Antibody mutations against a bacterial propanediol utilization protein

The antibody covered a largely polar surface of a bacterial propanediol utilization protein, formed by a pair of strands, the turn between them, and a short helix with its flanking loops. The structures and binding effects described here were all computed, and none was observed experimentally.

Target sequence: MANALTIRIETTGVVRSGNSKAGNEYHMCEAFGHLPGIPYPQRFEYYAAKQNEILPAGHYECDITCRVKDDRLWFEVDPRQARRVASPAAAKAPVQAAS

Starting antibody Fv: VH: EVKLEESGGGLVQPGGSMKLSCAASGFTFSDHRMDWVRQSPEKGLEWVAEIDPKSRNYAIHYAESVKGRFTVSRDDSKSSVYLQMNSLRAEDTGIYYCSGISYRYWGQGTLVTVSA VL: QVVLTQSPGIMSASPGEKVTITCSASSSITLMYWFQQKPGTSPKLWIYSTNKLASGVPARFRGSGSGTSYSLTISRMEAEDAATYYCQQTYDLPYTFGGGTKLEIK

Numbering runs sequentially along each chain. At the outset, heavy-chain CDR-H1 and CDR-H2 surrounded target K50, CDR-H3 lay along target G23 to E25, and the light chain held target Q51 and N52. Each candidate was made from the best design so far and compared with it.

1. Heavy-chain D52R with light-chain L93R was predicted to bind far worse. Heavy-chain D52 had formed a salt bridge with target K50, and light-chain L93 had packed against target N52. No reliable pose emerged. An arginine facing the lysine would turn attraction into repulsion, a plausible cause, although the two mutations were not separated.

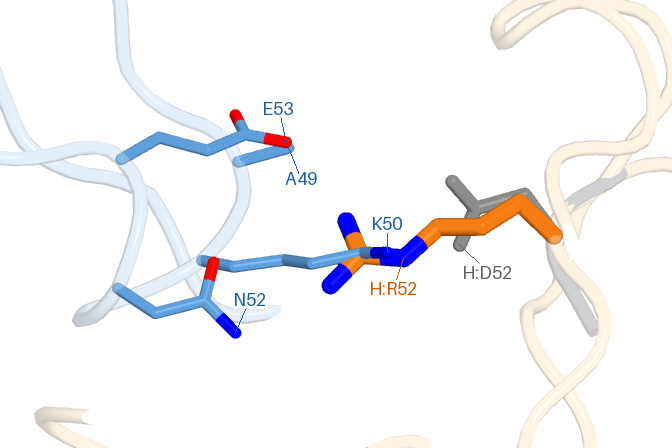
Heavy-chain D52R overlaid on the earlier pose near target K50 and E53, with the old side chain gray, the new one orange and target residues blue. Throughout, dashed lines are the polar contacts of just the one model drawn; a bond that most other predictions lack is treated as absent in the text.

2. Heavy-chain R56F and light-chain Y91S also gave much weaker predicted binding, with no dependable placement. Heavy-chain R56 had paired with target E53, despite lying near the positive target residues K50 and R80. Light-chain Y91 had rested against target Q51. Phenylalanine cannot form that salt bridge, and serine offers little packing surface, so either could have been costly.

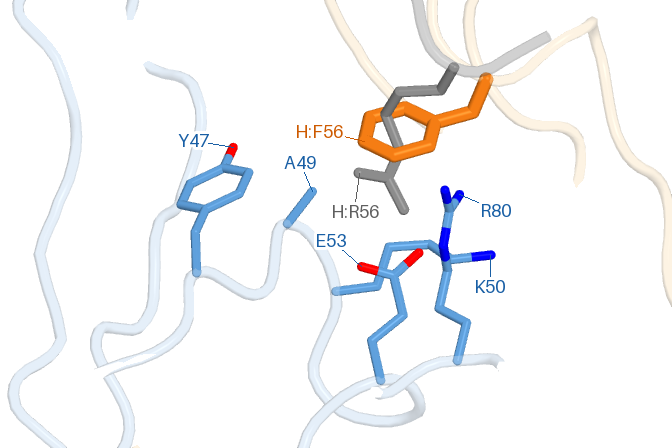
Heavy-chain R56F with target A49, K50, E53 and R80.

3. With light-chain Y48W and T90P, the antibody was predicted to bind far worse. Framework residue Y48 had leaned on target N19, while T90 in CDR-L3 had hydrogen-bonded to target Q51 and, backbone to backbone, to target N52. The new pose was uncertain. Tryptophan may have been too bulky, and proline, lacking both a hydroxyl and an amide hydrogen, may have disrupted the loop's bonding.

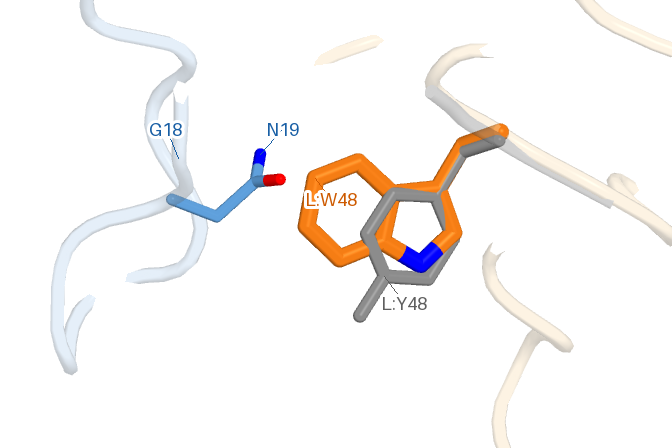
Light-chain Y48W superimposed on the earlier pose beside target G18 and N19.

4. Combining heavy-chain D52G with light-chain L31F and S49R caused a large drop in predicted binding. Glycine removed the carboxylate that had met target K50. Larger side chains replaced light-chain L31, which had touched target Q51, and light-chain S49, which had grazed target N19. Without a trustworthy pose, lost charge pairing could not be distinguished from crowding.

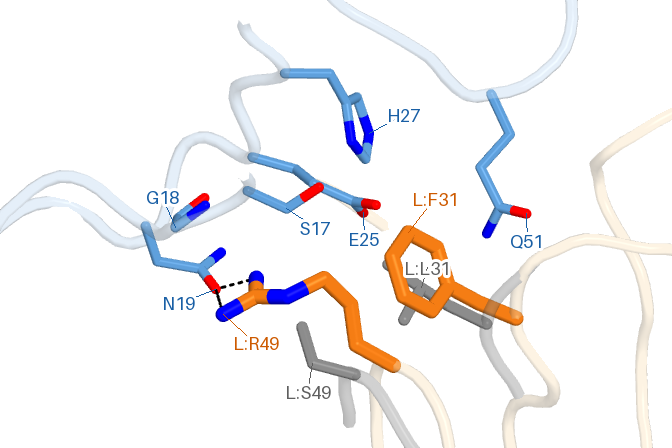
Light-chain L31F and S49R with target S17, N19, E25, H27 and Q51.

5. Heavy-chain I101G and S102N, together with light-chain T30V, were predicted to bind about as well as the starting design, which was retained. In CDR-H3, packing on target G23 and a hydrogen bond to the backbone of target E25 disappeared, as did nearby heavy-chain bonds to target G23 and N24. Light-chain V30 gave up threonine's hydrogen bond to target Q51 but packed on target I54, which light-chain Y91 now also reached. This nonpolar contact may have offset the losses.

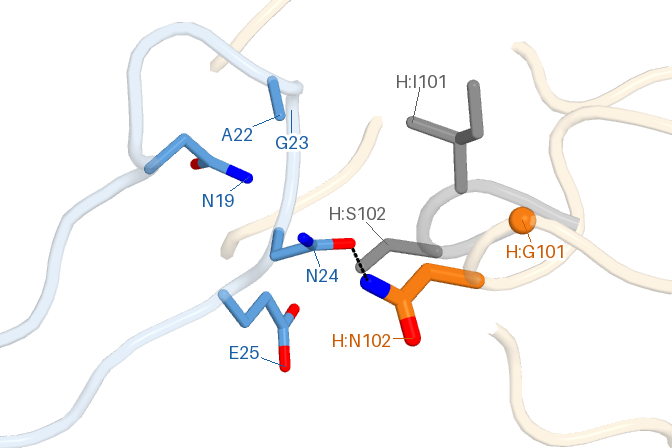
Heavy-chain S102N and I101G along target A22, G23, N24 and E25.

6. Light-chain S49T and L93H were predicted to bind worse. The serine had only brushed target N19, and the leucine had rested on target N52. No convincing complex was obtained, and those modest contacts did not explain the decline.

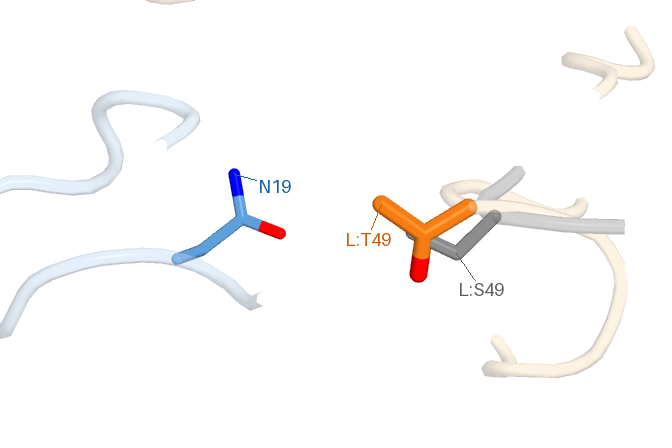
Light-chain S49T beside target N19.

7. For heavy-chain I101L with light-chain T30P, the prediction was much weaker binding and no secure pose. The isoleucine had packed on target G23, and the threonine had hydrogen-bonded to target Q51. Candidate 5 had lost these contacts without a net penalty, so leucine's shape or proline's constraint on CDR-L1 seemed a likelier cause.

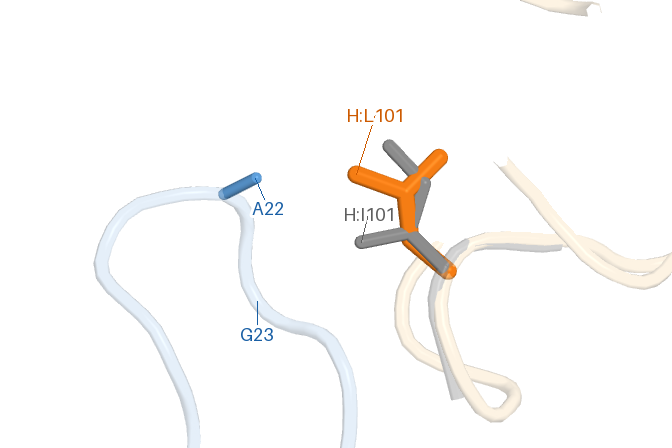
Heavy-chain I101L laid over the earlier pose near target A22 and G23.

8. Light-chain Y48Q and Y91F were predicted to bind better, and both were carried forward. Where the framework tyrosine had simply packed on target N19, glutamine hydrogen-bonded to target N19 and E25, its amide suiting that polar patch. In CDR-L3, the ring moved from target Q51 to target I54 and P56, nonpolar partners appropriate for phenylalanine. Light-chain Y33 also gained packing on target E25. Together these changes apparently outweighed the loss of hydrogen bonds from light-chain T30 and L31 to target Q51.

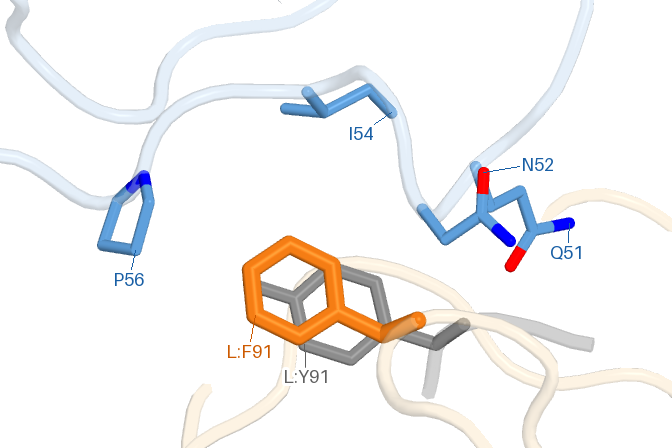
Light-chain Y91F with target Q51, N52, I54 and P56.

9. Heavy-chain D31N and R104L with light-chain T90D were predicted to bind far worse than candidate 8. Both heavy-chain positions had made only glancing contacts, whereas light-chain T90 had bonded to target Q51 and N52. Placing a charge in that snug polar site was a reasonable suspect, but no reliable pose was available to support it.

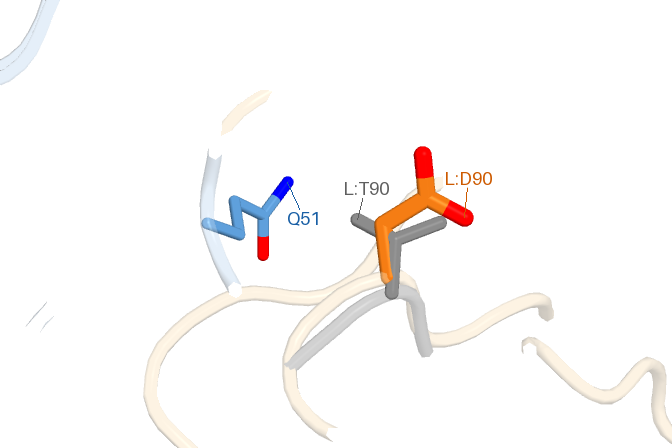
Light-chain T90D next to target Q51.

10. Predicted binding fell sharply with heavy-chain H32F and light-chain Q48Y and F91Y. The light-chain mutations undid candidate 8, leaving the starting sequence with only H32F added. Unlike the start, this antibody could not be placed with confidence. That suggested a role for heavy-chain H32, which had packed on target A22 and made a hydrogen bond to target N24 that a phenyl ring could not supply.

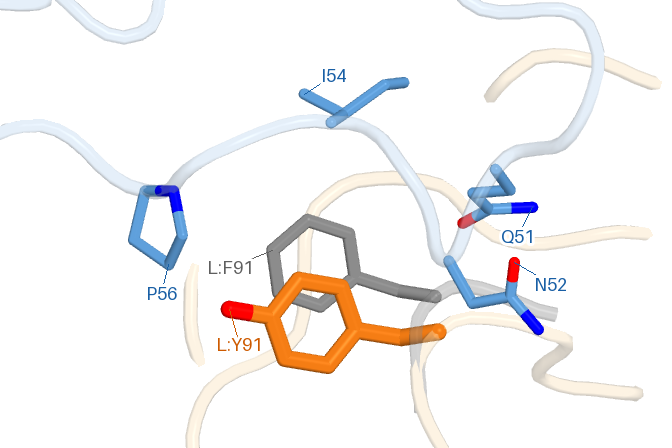
Light-chain F91Y near target Q51, N52, I54 and P56.

11. Light-chain Y33G, S49G and L93F were predicted to bind far worse. Y33 and S49 had each hydrogen-bonded to target E25, and neither glycine kept a steady contact. Light-chain Q48 lost its bond to that glutamate too, and light-chain F91 left target P56. Firmer packing of light-chain F93 on target N52 did not make up the difference. Stripping hydrogen-bond donors from around the target carboxylate was the likeliest explanation.

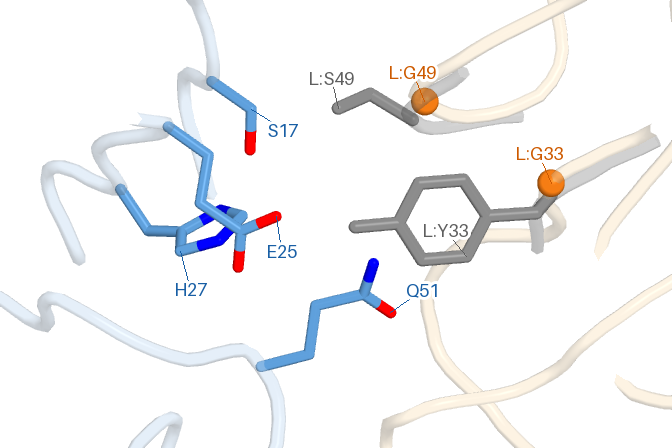
Light-chain Y33G and S49G with target S17, E25, H27 and Q51.

12. Pairing heavy-chain R33K with light-chain L31Y gave far weaker predicted binding. The arginine had packed against target K50 despite their like charges, and the leucine against target Q51. Lysine kept the charge, while tyrosine added bulk and a hydroxyl. The pose was unresolved, and the earlier contacts offered no clear explanation.

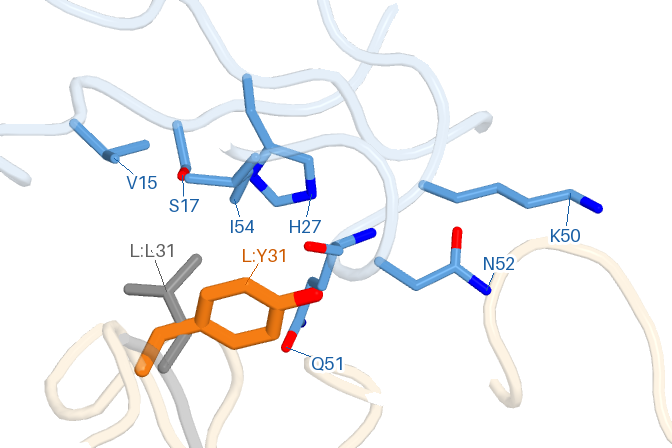
Light-chain L31Y overlaid on the earlier pose near target S17, H27 and Q51.

13. Light-chain T30S, S49N and F91Q were predicted to bind worse. Light-chain position 30 exchanged packing on target V15 for a bond to the backbone of target G13. The asparagine met target S17 and Q51, whereas serine had bonded to target E25. The glutamine touched target Q51 and bonded to the backbone of target I54, replacing the ring's packing on target I54 and P56. The new polar contacts appeared to be worth less than those surrendered.

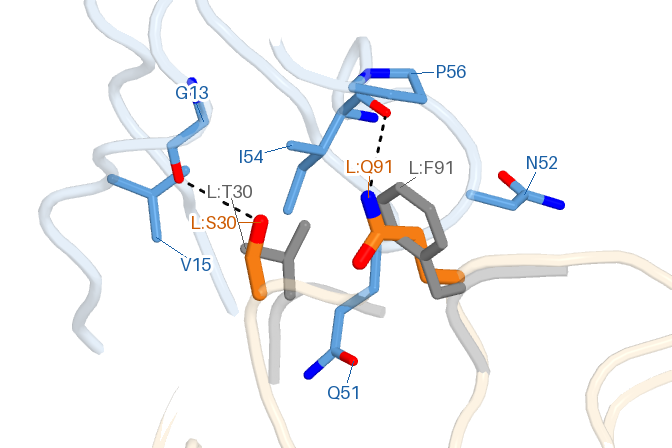
Light-chain F91Q and T30S with target G13, V15, Q51, I54 and P56.

14. With light-chain T30V and L31Y, the antibody was predicted to bind better, and it became the best design so far. The leucine had packed only on target Q51, but tyrosine spread across target S17, H27 and Q51 and hydrogen-bonded to the serine. The valine left target V15 and lightly touched target I54, while light-chain L93 settled against target N52. Tyrosine's broad ring and polar tip seemed well matched to this surface. Since candidate 12 had also carried L31Y, any benefit evidently depended on the accompanying mutation.

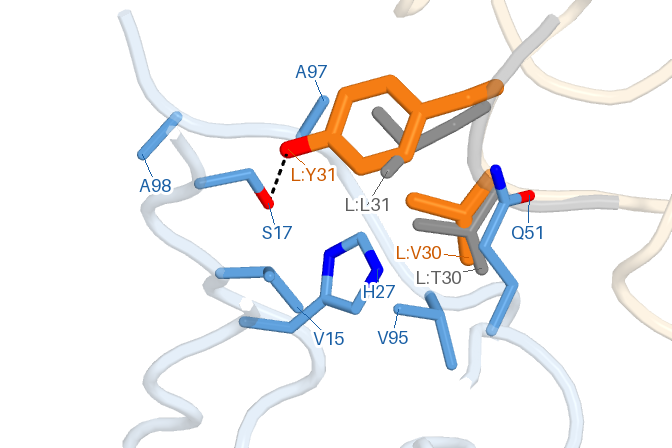
Light-chain L31Y and T30V with target V15, S17, H27 and Q51.

15. Heavy-chain D52Q and light-chain L93Q were predicted to bind far worse than candidate 14, and gave no credible pose. Neutral glutamine could not preserve the salt bridge to target K50, and the leucine on target N52 was also gone. Like arginine and glycine before it, this replacement of heavy-chain D52 suggested a need for negative charge, although none had been tested alone.

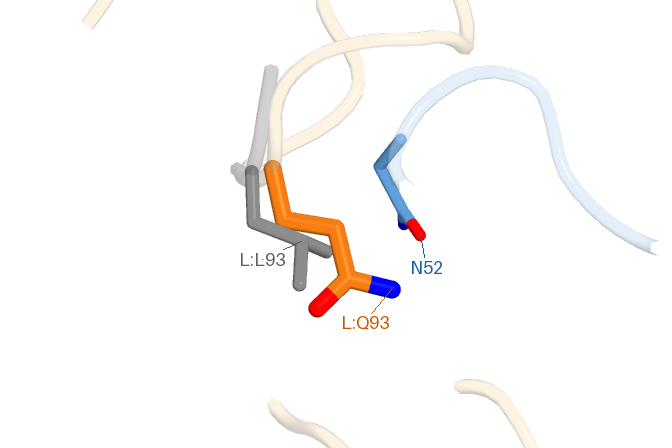
Light-chain L93Q superimposed on the earlier pose beside target N52.

16. A large loss of predicted binding followed light-chain Y33F and T90L. The phenylalanine still packed on target E25 but could not hydrogen-bond to it. The leucine only skimmed target Q51 and N52, where threonine had bonded to both. Bonds from heavy-chain D31 and S102 and light-chain Q48 to target N24, E25 and N19, respectively, also vanished. Removing the hydroxyls seemed to loosen the wider polar network.

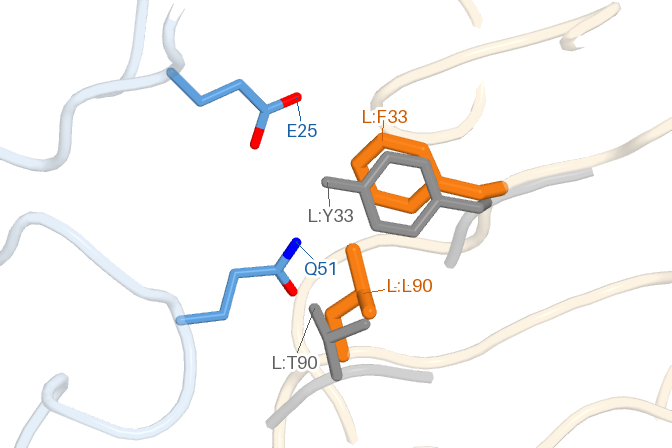
Light-chain T90L and Y33F with target E25 and Q51.

17. Heavy-chain D31G and R33K with light-chain D92G were predicted to bind better, and all were kept. Heavy-chain G31 preserved the hydrogen bond to target N24, which used the backbone and needed no side chain. Heavy-chain K33 packed on target K50, which arginine had by then only grazed. Light-chain position 92 had no steady contact before or after. Closer packing or altered loop flexibility may have helped, but the contacts explained little, and R33K had fared poorly in the setting of candidate 12.

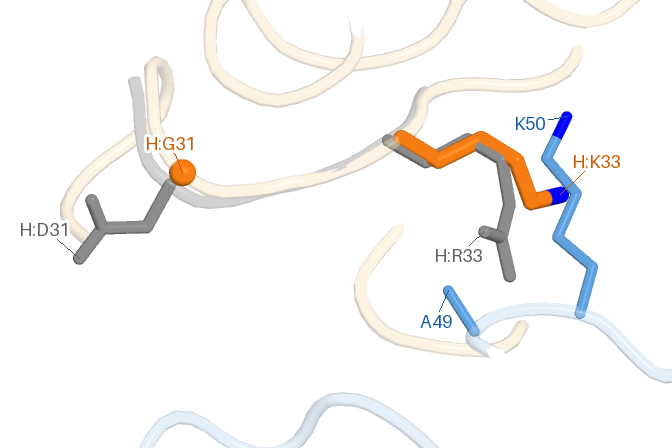
Heavy-chain R33K and D31G with target A49 and K50.

Candidate 17 was the best overall, with a confidently modelled interface and far better predicted binding than the start. It carried heavy-chain D31G and R33K and light-chain T30V, L31Y, Y48Q, Y91F and D92G.

Final antibody Fv: VH: EVKLEESGGGLVQPGGSMKLSCAASGFTFSGHKMDWVRQSPEKGLEWVAEIDPKSRNYAIHYAESVKGRFTVSRDDSKSSVYLQMNSLRAEDTGIYYCSGISYRYWGQGTLVTVSA VL: QVVLTQSPGIMSASPGEKVTITCSASSSIVYMYWFQQKPGTSPKLWIQSTNKLASGVPARFRGSGSGTSYSLTISRMEAEDAATYYCQQTFGLPYTFGGGTKLEIK

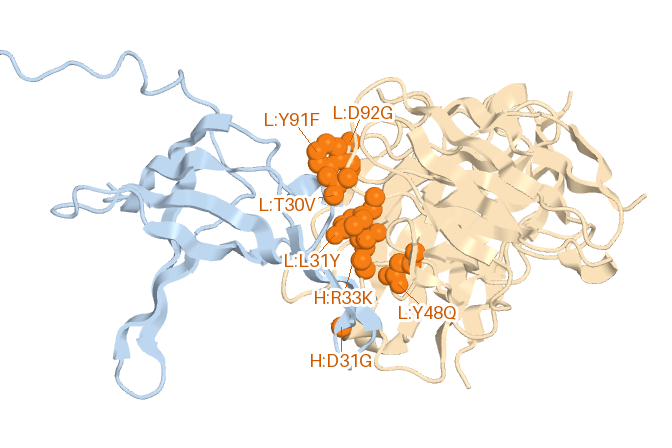
The final complex, with the target pale blue, the antibody pale orange and the side chains that differ from the start shown as orange spheres.

For this target, the predictions favored acidic heavy-chain E50 and D52 around target K50, with heavy-chain R56 opposite target E53. They favored hydrogen-bonding side chains along the target's strands: heavy-chain H32 at target N24, light-chain Y33 and Q48 at target E25, and that same glutamine at target N19. Small, polar light-chain T90 suited target Q51 and N52, with light-chain L93 and Y95 alongside. Nonpolar light-chain F91 and V30 suited the patch at target I54 and P56, and light-chain Y31, with valine beside it, covered target S17, H27 and Q51.

The predictions disfavored combinations that removed the charge at heavy-chain D52, took donors away from target E25, replaced light-chain T90 or made light-chain position 91 small or polar. Because every candidate carried several mutations, these preferences were best supported in the combinations tested.